Engineer: The surface this nanobody covers is a patch of helices, loops and a short stretch of strand on an acylneuraminate cytidylyltransferase family protein from Bacteroidota.

The target sequence is: MKILAVIPARGGSKGIPRKNIKMLGSKPLIAYSIDVALESQLFDDIIVSTEDDEIAAVASEYGAKVPFLRRKELANDTAPTIDVLVDLLQNEMIARESYDAICLLQCTTPFRDLKEVSKAVEQFKNSNADSLVSVRKVPDHFNPHWTFERNIQGNLKIATGDKHLITRRQELPEAFYRDGSVYLTKVSVILEQKSLFGQSIAYVENKFELEVNLDTMKDWKVAENMLVQ

The starting binder is: QVQLQESGGGLVQAGGSLRLSCAASGSILNIYKMGWYRQAPGKQRELVAAIWSDGMTYYANSVKGRFTISRDNAANTVYLQMNSLKPEDTAVYYCYVIAFIAPRSVYKYWGQGTQVTVSS

This is the structural model for those sequences.
């Protein structure tokens, strides 16, 4: 199976200016995703998708390729990730390589364990699913069976649509959320269904204790504290 | 474990040419990326050019069209042909290598640097 690691990194960010090349400890944020991709040796190539020349230079410094720049209309606040990936895969330089799958490694989830990334890739290869996502368990009090949604009348309904709440904790079905660490998707699913997920979604439960998603300066300070040994 | 031997620096007049080379030796599984950085006095080190094992290249905008990077994979050697040199190209040039030493073992290596001085 031929897998392309893709690291999207636009130059404009609102919450944290120049986030993707801002220094987090001893290296820029983008370098965390590039380094894990290189060290894993699981990917047939490692590409950064960016419209920004400075980000391209930093990505190249750390060993990722930037064979072409992303179109600027796909680098704004509203451009969906799926559109960026479709455009990347339709580029002649990428299409001719005939990759089977993409591994999306977002810069905003910098702390990845090599063992967990390796498990995700192996599980994806073995599952024959359309996609795989890394996940973590939802805490019991946030379980969908114990949450509500507002209905159109302005009252609450059980989020799952059940008539009765599950009353015992040990009866709660396990629930999971995407942690942003790893997405693996077949190229055919991306191009034909315009989807990161498709119809069948495999998963790996990420056991790495370091979890952060960098949206705000508060998140950044949390991430800096995790680096203090 | 990996040693980098740089050569080819020196003094040259503006408009002139120099060719840098850097040979990597030691216990190496394969060399993923080779390249050149430079550092002028009082400035931060900057990537000048890089070349991957499959022949893909990168050039900083300031050197495009003037500098050419190439590599000899059998000799583990990278070259930087520097033409139409300008005084602002004056810097210490460092060879830089990303290499796989063993499975899941990626290391980054720096040369000692070679001085390039371009006089007006």
């Amino acid at each position: 199976m031929k897998i392309l690691a893709v690291i999207p990194a636009r130059g404009g960010s609102k919450g944290i200016p120049r986030k993707n090349i801002k220094m987090l400890g001893s290296k820029p944020l983008i370098a965390y995703s590039i380094d894990v991709a290189l060290e894993s040796q699981l990917f047939d190539d490692i590409i950064v998708s960016t419209e920004d020349d400075e980000i391209a230079a930093v990505a190249s410094e750390y060993g990722a390729k930037v064979p072409f720049l992303r179109r600027k209309e796909l680098a704004n606040d509203t451009a969906p990730t799926i559109d960026v990936l479709v455009d990347l895969l339709q580029n002649e330089m990428i299409a001719r390589e005939s990759y089977d799958a993409i591994c999306l490694l977002q810069c905003t989830t910098p702390f990845r364990d090599l063992k967990e990334v390796s498990k995700a890739v192996e599980q994806f290869k073995n599952s024959n699913a359309d996609s795989l996502v890394s996940v973590r368990k939802v805490p019991d009090h946030f379980n969908p069976h114990w949450t509500f949604e507002r209905n159109i009348q302005g009252n609450l309904k059980i989020a799952t649509g059940d008539k009765h709440l599950i009353t015992r904790r040990q009866e709660l079905p396990e629930a999971f959320y995407r942690d942003g660490s790893v997405y693996l998707t077949k190229v055919s699913v991306i191009l034909e269904q315009k989807s990161l997920f498709g119809q069948s979604i495999a998963y790996v439960e990420n056991k790495f204790e370091l979890e952060v998603n960098l949206d705000t300066m508060k998140d950044w300070k949390v991430a800096e504290n995790m680096l203090v040994q | 474990q990996v040693q980098l031997q740089e050569s080819g620096g020196g003094l040259v007049q503006a408009g002139g040419s120099l060719r840098l080379s850097c040979a990597a030796s030691g216990s190496i599984l394969n060399i993923y990326k080779m390249g050149w950085y430079r550092q002028a006095p009082g400035k931060q080190r900057e990537l000048v050019a890089a070349i991957w094992s499959d022949g893909m290249t990168y050039y900083a905008n300031s050197v495009k069209g003037r500098f050419t990077i190439s590599r000899d994979n059998a000799a583990n050697t990278v070259y930087l042909q520097m033409n139409s040199l300008k005084p602002e190209d004056t810097a210490v040039y460092y060879c830089y290598v990303i290499a796989f030493i063993a499975p899941r073992s990626v290391y980054k290596y720096w040369g000692q640097g070679t001085q390039v001085t371009v006089s007006s």

Analyst: The structures and binding outcomes here are all predictions, with no measurements behind them. Numbering runs sequentially along each chain, not by an antibody scheme. Each design mutates the parent sequence, meaning the best binder so far.

Engineer: Does Trp52 to Tyr, in CDR2, give the target a stronger partner?

Analyst: No, a weaker one is predicted. Trp52 lies against target Ser60, Gly63 and Lys65 and hydrogen bonds to the Gly63 backbone. The tyrosine design has no reliable pose, but its smaller ring may be unable to supply both packing and bond.

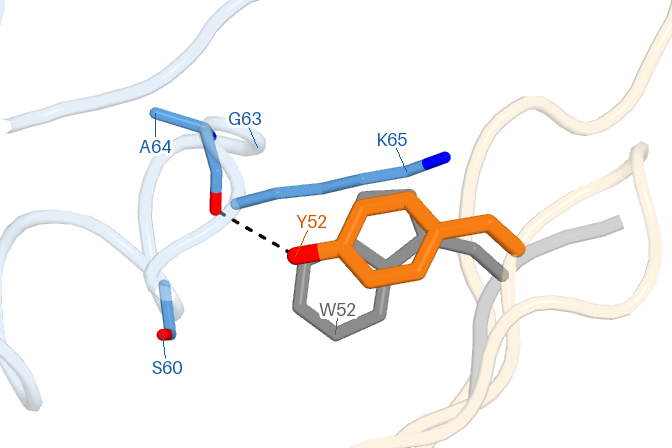
Trp52 to Tyr, with the old side chain gray, the new one orange, and target Ser60, Gly63 and Lys65 blue. Each close-up shows one of several predicted models, with close polar atoms joined by dashes; a bond that most other predictions lack is treated as absent in the text.

Engineer: Does Lys108 to Arg, in CDR3, damage the interface?

Analyst: No, binding is predicted to benefit greatly. Arginine keeps the salt bridge to target Asp35 and adds packing and a backbone hydrogen bond at target Tyr62, plausibly through its broad, flat guanidinium group. Binder Tyr96, Ile98 and Val106 gain contacts, while Lys33, Leu47 and Trp52 lose some. This becomes the parent sequence.

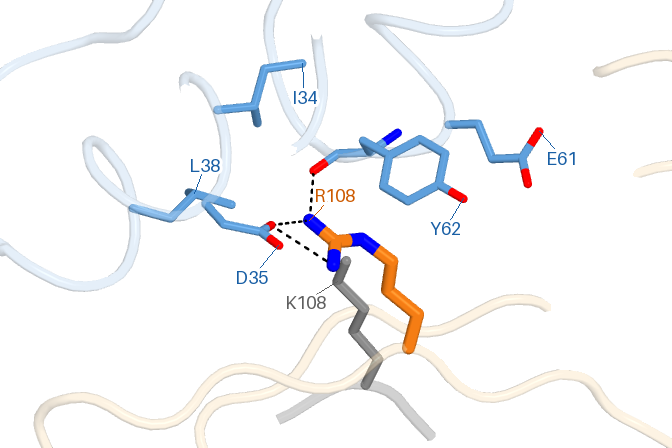
Lys108 to Arg beside target Asp35 and Tyr62.

Engineer: Is the Ile98 to Ser design, in CDR3, a weaker or stronger partner?

Analyst: Much weaker, by prediction. Ile98 rests against target Tyr62, and small, polar serine probably gives up that hydrophobic contact, though its pose is uncertain.

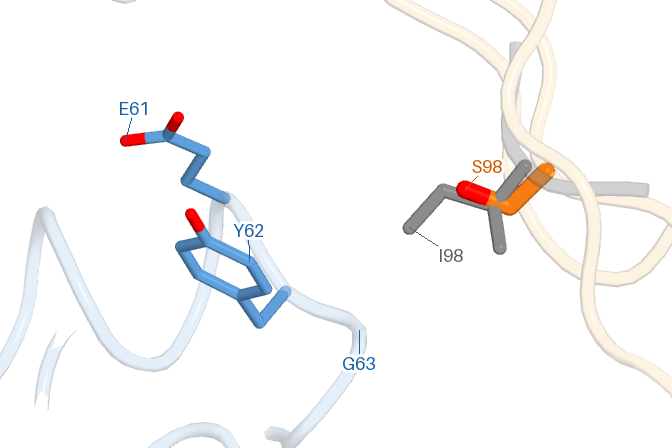
Ile98 to Ser beside target Glu61, Tyr62 and Gly63.

Engineer: Is Pro103 to Thr with Arg108 to Val, both in CDR3, predicted to bind more strongly?

Analyst: No, it is predicted to bind far more weakly. In the parent sequence, the Pro103 backbone hydrogen bonds to target Gln41, and Arg108 links target Asp35 and Tyr62. Valine cannot form a salt bridge and losing proline may loosen the loop, but no dependable pose emerges and the effects cannot be separated.

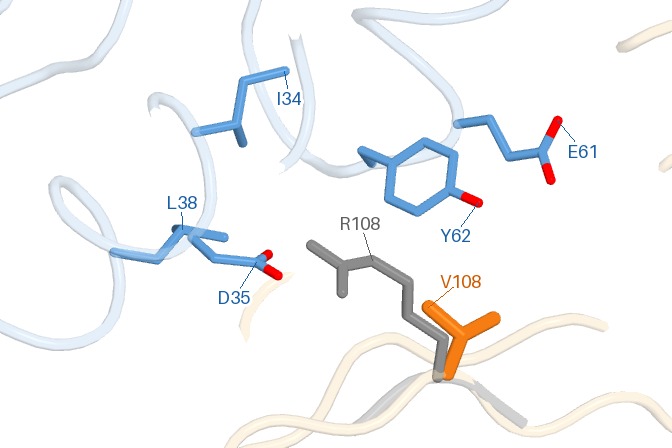
Arg108 to Val, laid onto the parent's pose, near target Asp35 and Tyr62.

Engineer: I'm thinking about Lys33 to His in CDR1 with Arg108 to Trp. Worth it?

Analyst: Probably not; binding is predicted to fall sharply. Lys33 hydrogen bonds to the backbone of target Ser60, which histidine may not reach, and tryptophan lacks arginine's charge for target Asp35. The design cannot be placed with confidence, and neither mutation can be singled out.

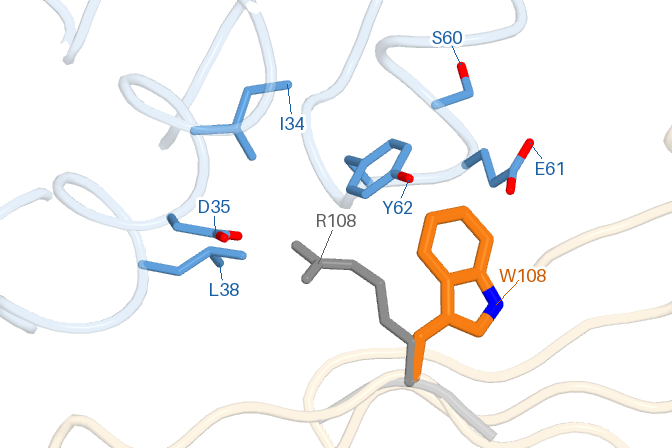
Arg108 to Trp, laid onto the parent's pose, near target Asp35, Glu61 and Tyr62.

Engineer: How does Ile98 to Val change affinity?

Analyst: It is predicted to lower it. One carbon shorter, valine only grazes target Glu61 and Tyr62, and binder Tyr32 loses its hydrogen bond to target Gly63. Packing against target Tyr62 seems to need reach as well as hydrophobicity.

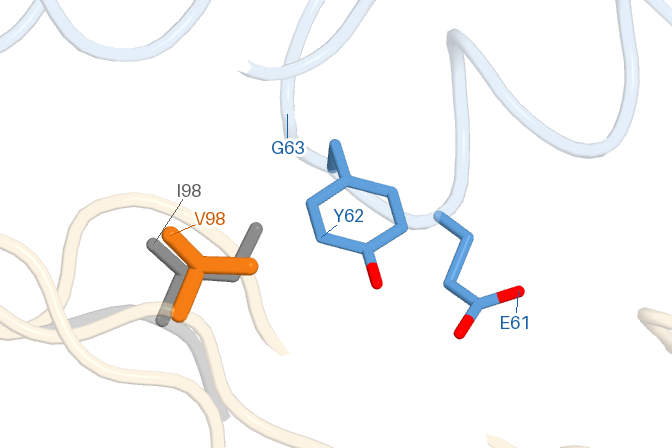
Ile98 to Val beside target Glu61 and Tyr62.

Engineer: Does Met56 to Tyr, in CDR2, make a stronger partner than the parent sequence?

Analyst: Yes, a stronger one is predicted. Methionine contacts target Lys65, whereas tyrosine covers target Pro67 too. A rigid aromatic face probably suits the proline ring and the lysine's hydrocarbon stem. The mutation joins the parent sequence.

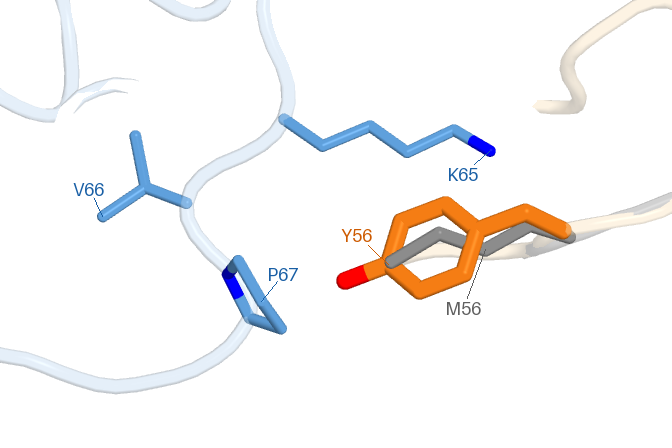
Met56 to Tyr beside target Lys65 and Pro67.

Engineer: Does Lys33 to Ile harm the interface?

Analyst: No, binding is expected to hold. The hydrogen bond to target Ser60 gives way to packing against target Gly63. Binder Leu47 and Trp52 gain contacts as Tyr96, Arg104 and Val106 lose some, apparently an even trade. The parent sequence keeps lysine.

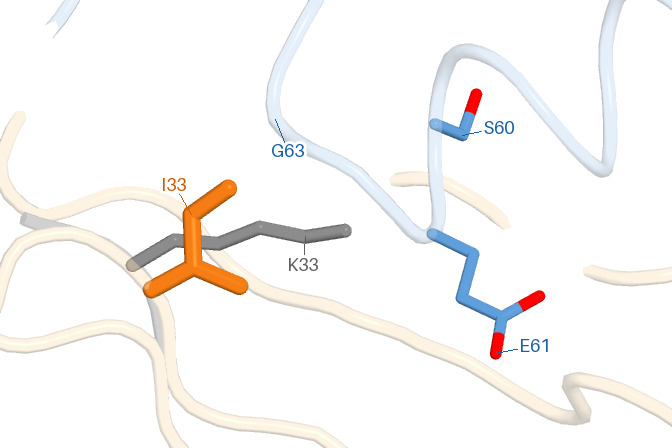
Lys33 to Ile beside target Ser60, Glu61 and Gly63.

Engineer: Is the Arg108 to Thr design weaker or stronger?

Analyst: Far weaker, as modelled. Short, neutral threonine makes no lasting contact, so the links from this position to target Asp35 and Tyr62 disappear. Binder Tyr96 also lets go of target Glu61, suggesting that arginine helps seat the surrounding loop.

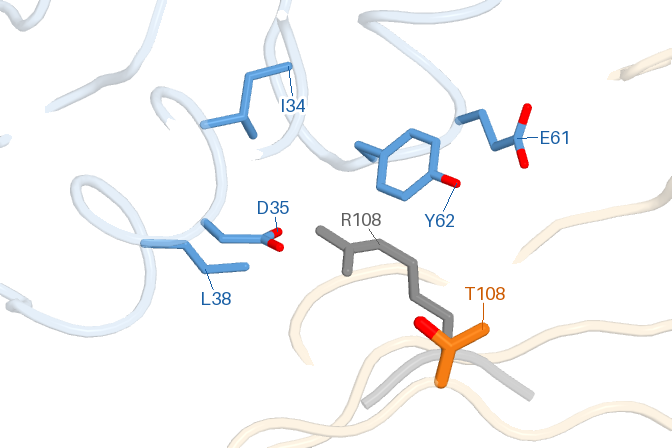
Arg108 to Thr near target Asp35, Glu61 and Tyr62.

Engineer: Is Ser105 to Lys, in CDR3, predicted to bind more strongly?

Analyst: No, predicted binding is comparable. Both side chains merely brush target Glu39, and the added positive charge forms no salt bridge. Serine stays.

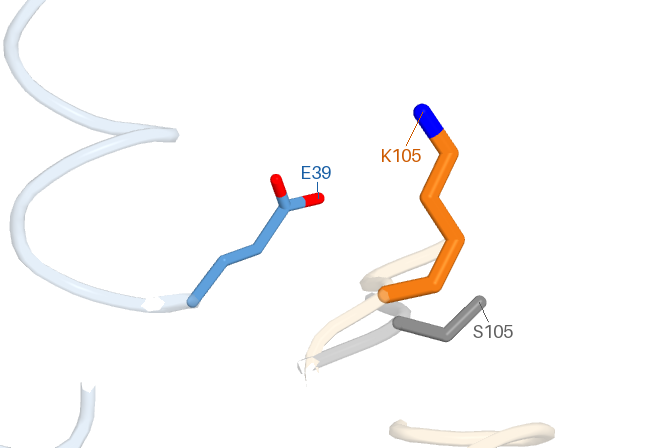
Ser105 to Lys near target Glu39.

Engineer: Would Tyr32 to Ile, in CDR1, be worth it?

Analyst: Probably not; a large drop in binding is predicted. Tyr32 lies against target Leu38 and Gly63 and hydrogen bonds to the Gly63 backbone. Isoleucine retains only the Leu38 contact, so tyrosine's length and hydroxyl probably matter. Binder Val106 also loses its backbone bond to target Glu39.

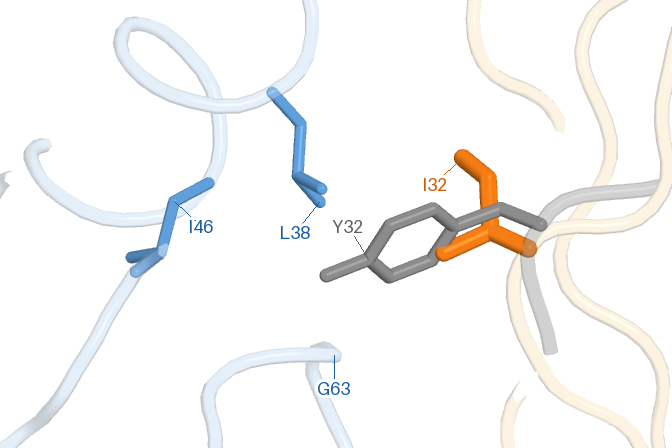
Tyr32 to Ile beside target Leu38 and Gly63.

Engineer: How does Arg104 to Ile, in CDR3, change affinity?

Analyst: It is expected to leave it about unchanged. Arginine touches target Leu114 and hydrogen bonds to target Ser118. Isoleucine instead settles against target Glu39 and Gln41, while binder Phe100 loses its contact with that glutamine. The new packing may offset the losses, and arginine stays.

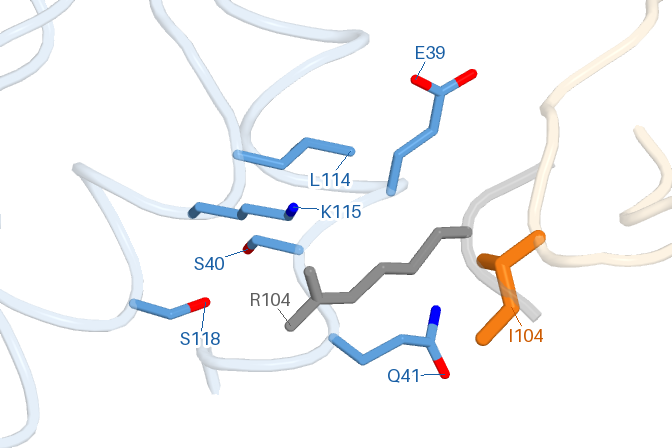
Arg104 to Ile among target Glu39, Gln41, Leu114 and Ser118.

Engineer: Does Asp54 to Trp, in CDR2, give the target a stronger partner?

Analyst: No, a much weaker one is predicted. Asp54 forms a salt bridge with target Lys65, despite sitting near the like charge of target Asp45. Tryptophan yields no trustworthy pose; the lost bridge or added bulk may outweigh any relief from repulsion.

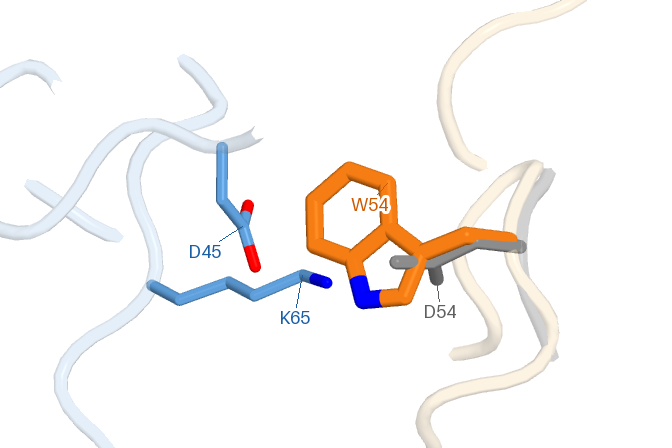
Asp54 to Trp, laid onto the parent's pose, near target Asp45 and Lys65.

Engineer: Does Arg108 to Asp damage the interface?

Analyst: Yes, binding is predicted to suffer. Aspartate holds neither target Asp35 nor Tyr62, and binder Tyr96 and Ile98 lose contacts too. Repulsion from target Asp35 is conceivable, but neutral threonine fares worse, a difference the contacts do not explain. Losing arginine's interactions is the likelier shared cause.

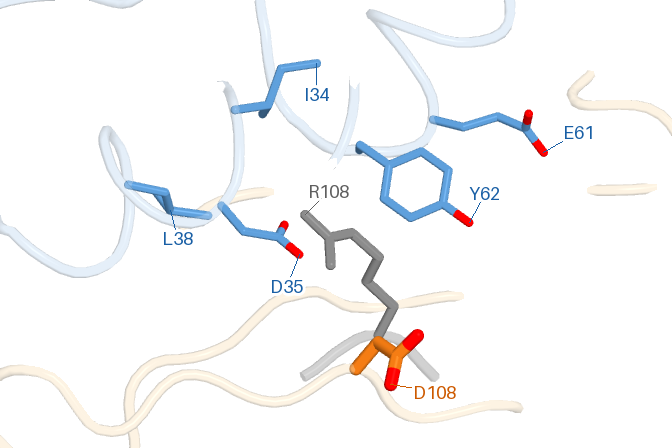
Arg108 to Asp near target Asp35 and Tyr62.

Engineer: Is the Ile98 to Leu design a weaker or stronger partner?

Analyst: Weaker, according to the prediction. Leucine meets target Leu38 instead of Tyr62, and binder Tyr96, Arg104 and Val106 lose contacts while Lys33, Leu47 and Trp52 gain some. With size unchanged, branching seems to matter for reaching target Tyr62.

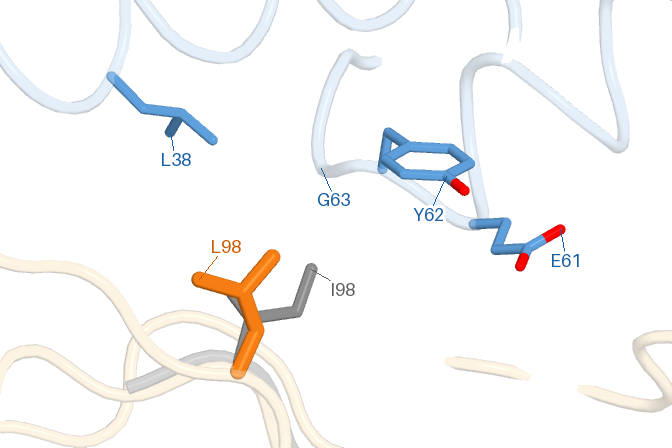
Ile98 to Leu beside target Leu38 and Tyr62.

Engineer: Is Tyr58 to Asn in CDR2, with Tyr107 to Glu in CDR3, predicted to bind more strongly?

Analyst: Yes, stronger binding is predicted. Neither tyrosine has a persistent target contact in the parent sequence. Asn58 only skims target Ser60, and Glu107 makes no stable contact. The contacts do not explain the gain, and neither mutation can be credited alone. Both are carried forward.

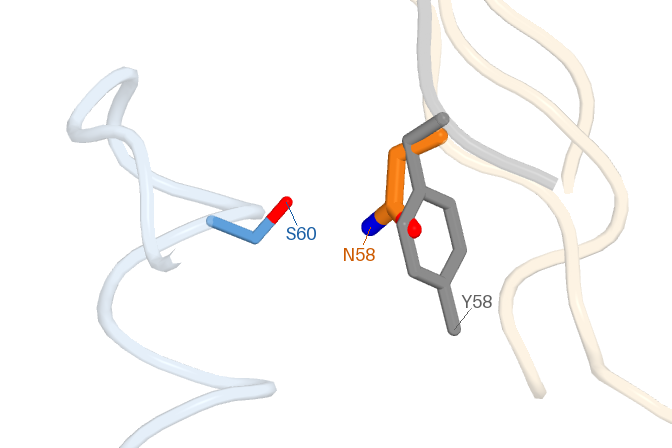
Tyr58 to Asn near target Ser60.

Engineer: Which design is best overall?

Analyst: The one combining Met56 to Tyr, Tyr58 to Asn, Tyr107 to Glu and Lys108 to Arg. It is predicted to bind far better than the start, with a confidently modelled interface.

Its sequence is: QVQLQESGGGLVQAGGSLRLSCAASGSILNIYKMGWYRQAPGKQRELVAAIWSDGYTNYANSVKGRFTISRDNAANTVYLQMNSLKPEDTAVYYCYVIAFIAPRSVERYWGQGTQVTVSS

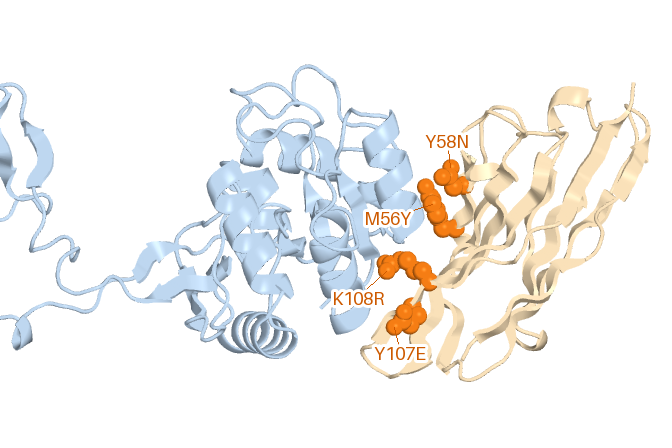
The whole final complex, with the target pale blue, the binder pale orange, and side chains that differ from the start as orange spheres.

Engineer: What does this target want from a binder?

Analyst: In CDR3, the predictions favor arginine at 108, joining target Asp35 to Tyr62, and isoleucine at 98, shaped to meet that same tyrosine. They favor Tyr32 and Trp52 in the binder, aromatics that both pack and hydrogen bond to the backbone of target Gly63. Around target Lys65, they favor binder Asp54 for the salt bridge and Tyr56 for packing that extends to target Pro67. Binder Asn58 and Glu107 are favored as a pair, for unclear reasons.

The binder tolerates isoleucine at 33 or 104 and lysine at 105, without predicted gain. The predictions argue against replacing Arg108, shortening or rebranching Ile98, trading Asp54 for a bulky neutral residue, or putting smaller side chains at 32 and 52.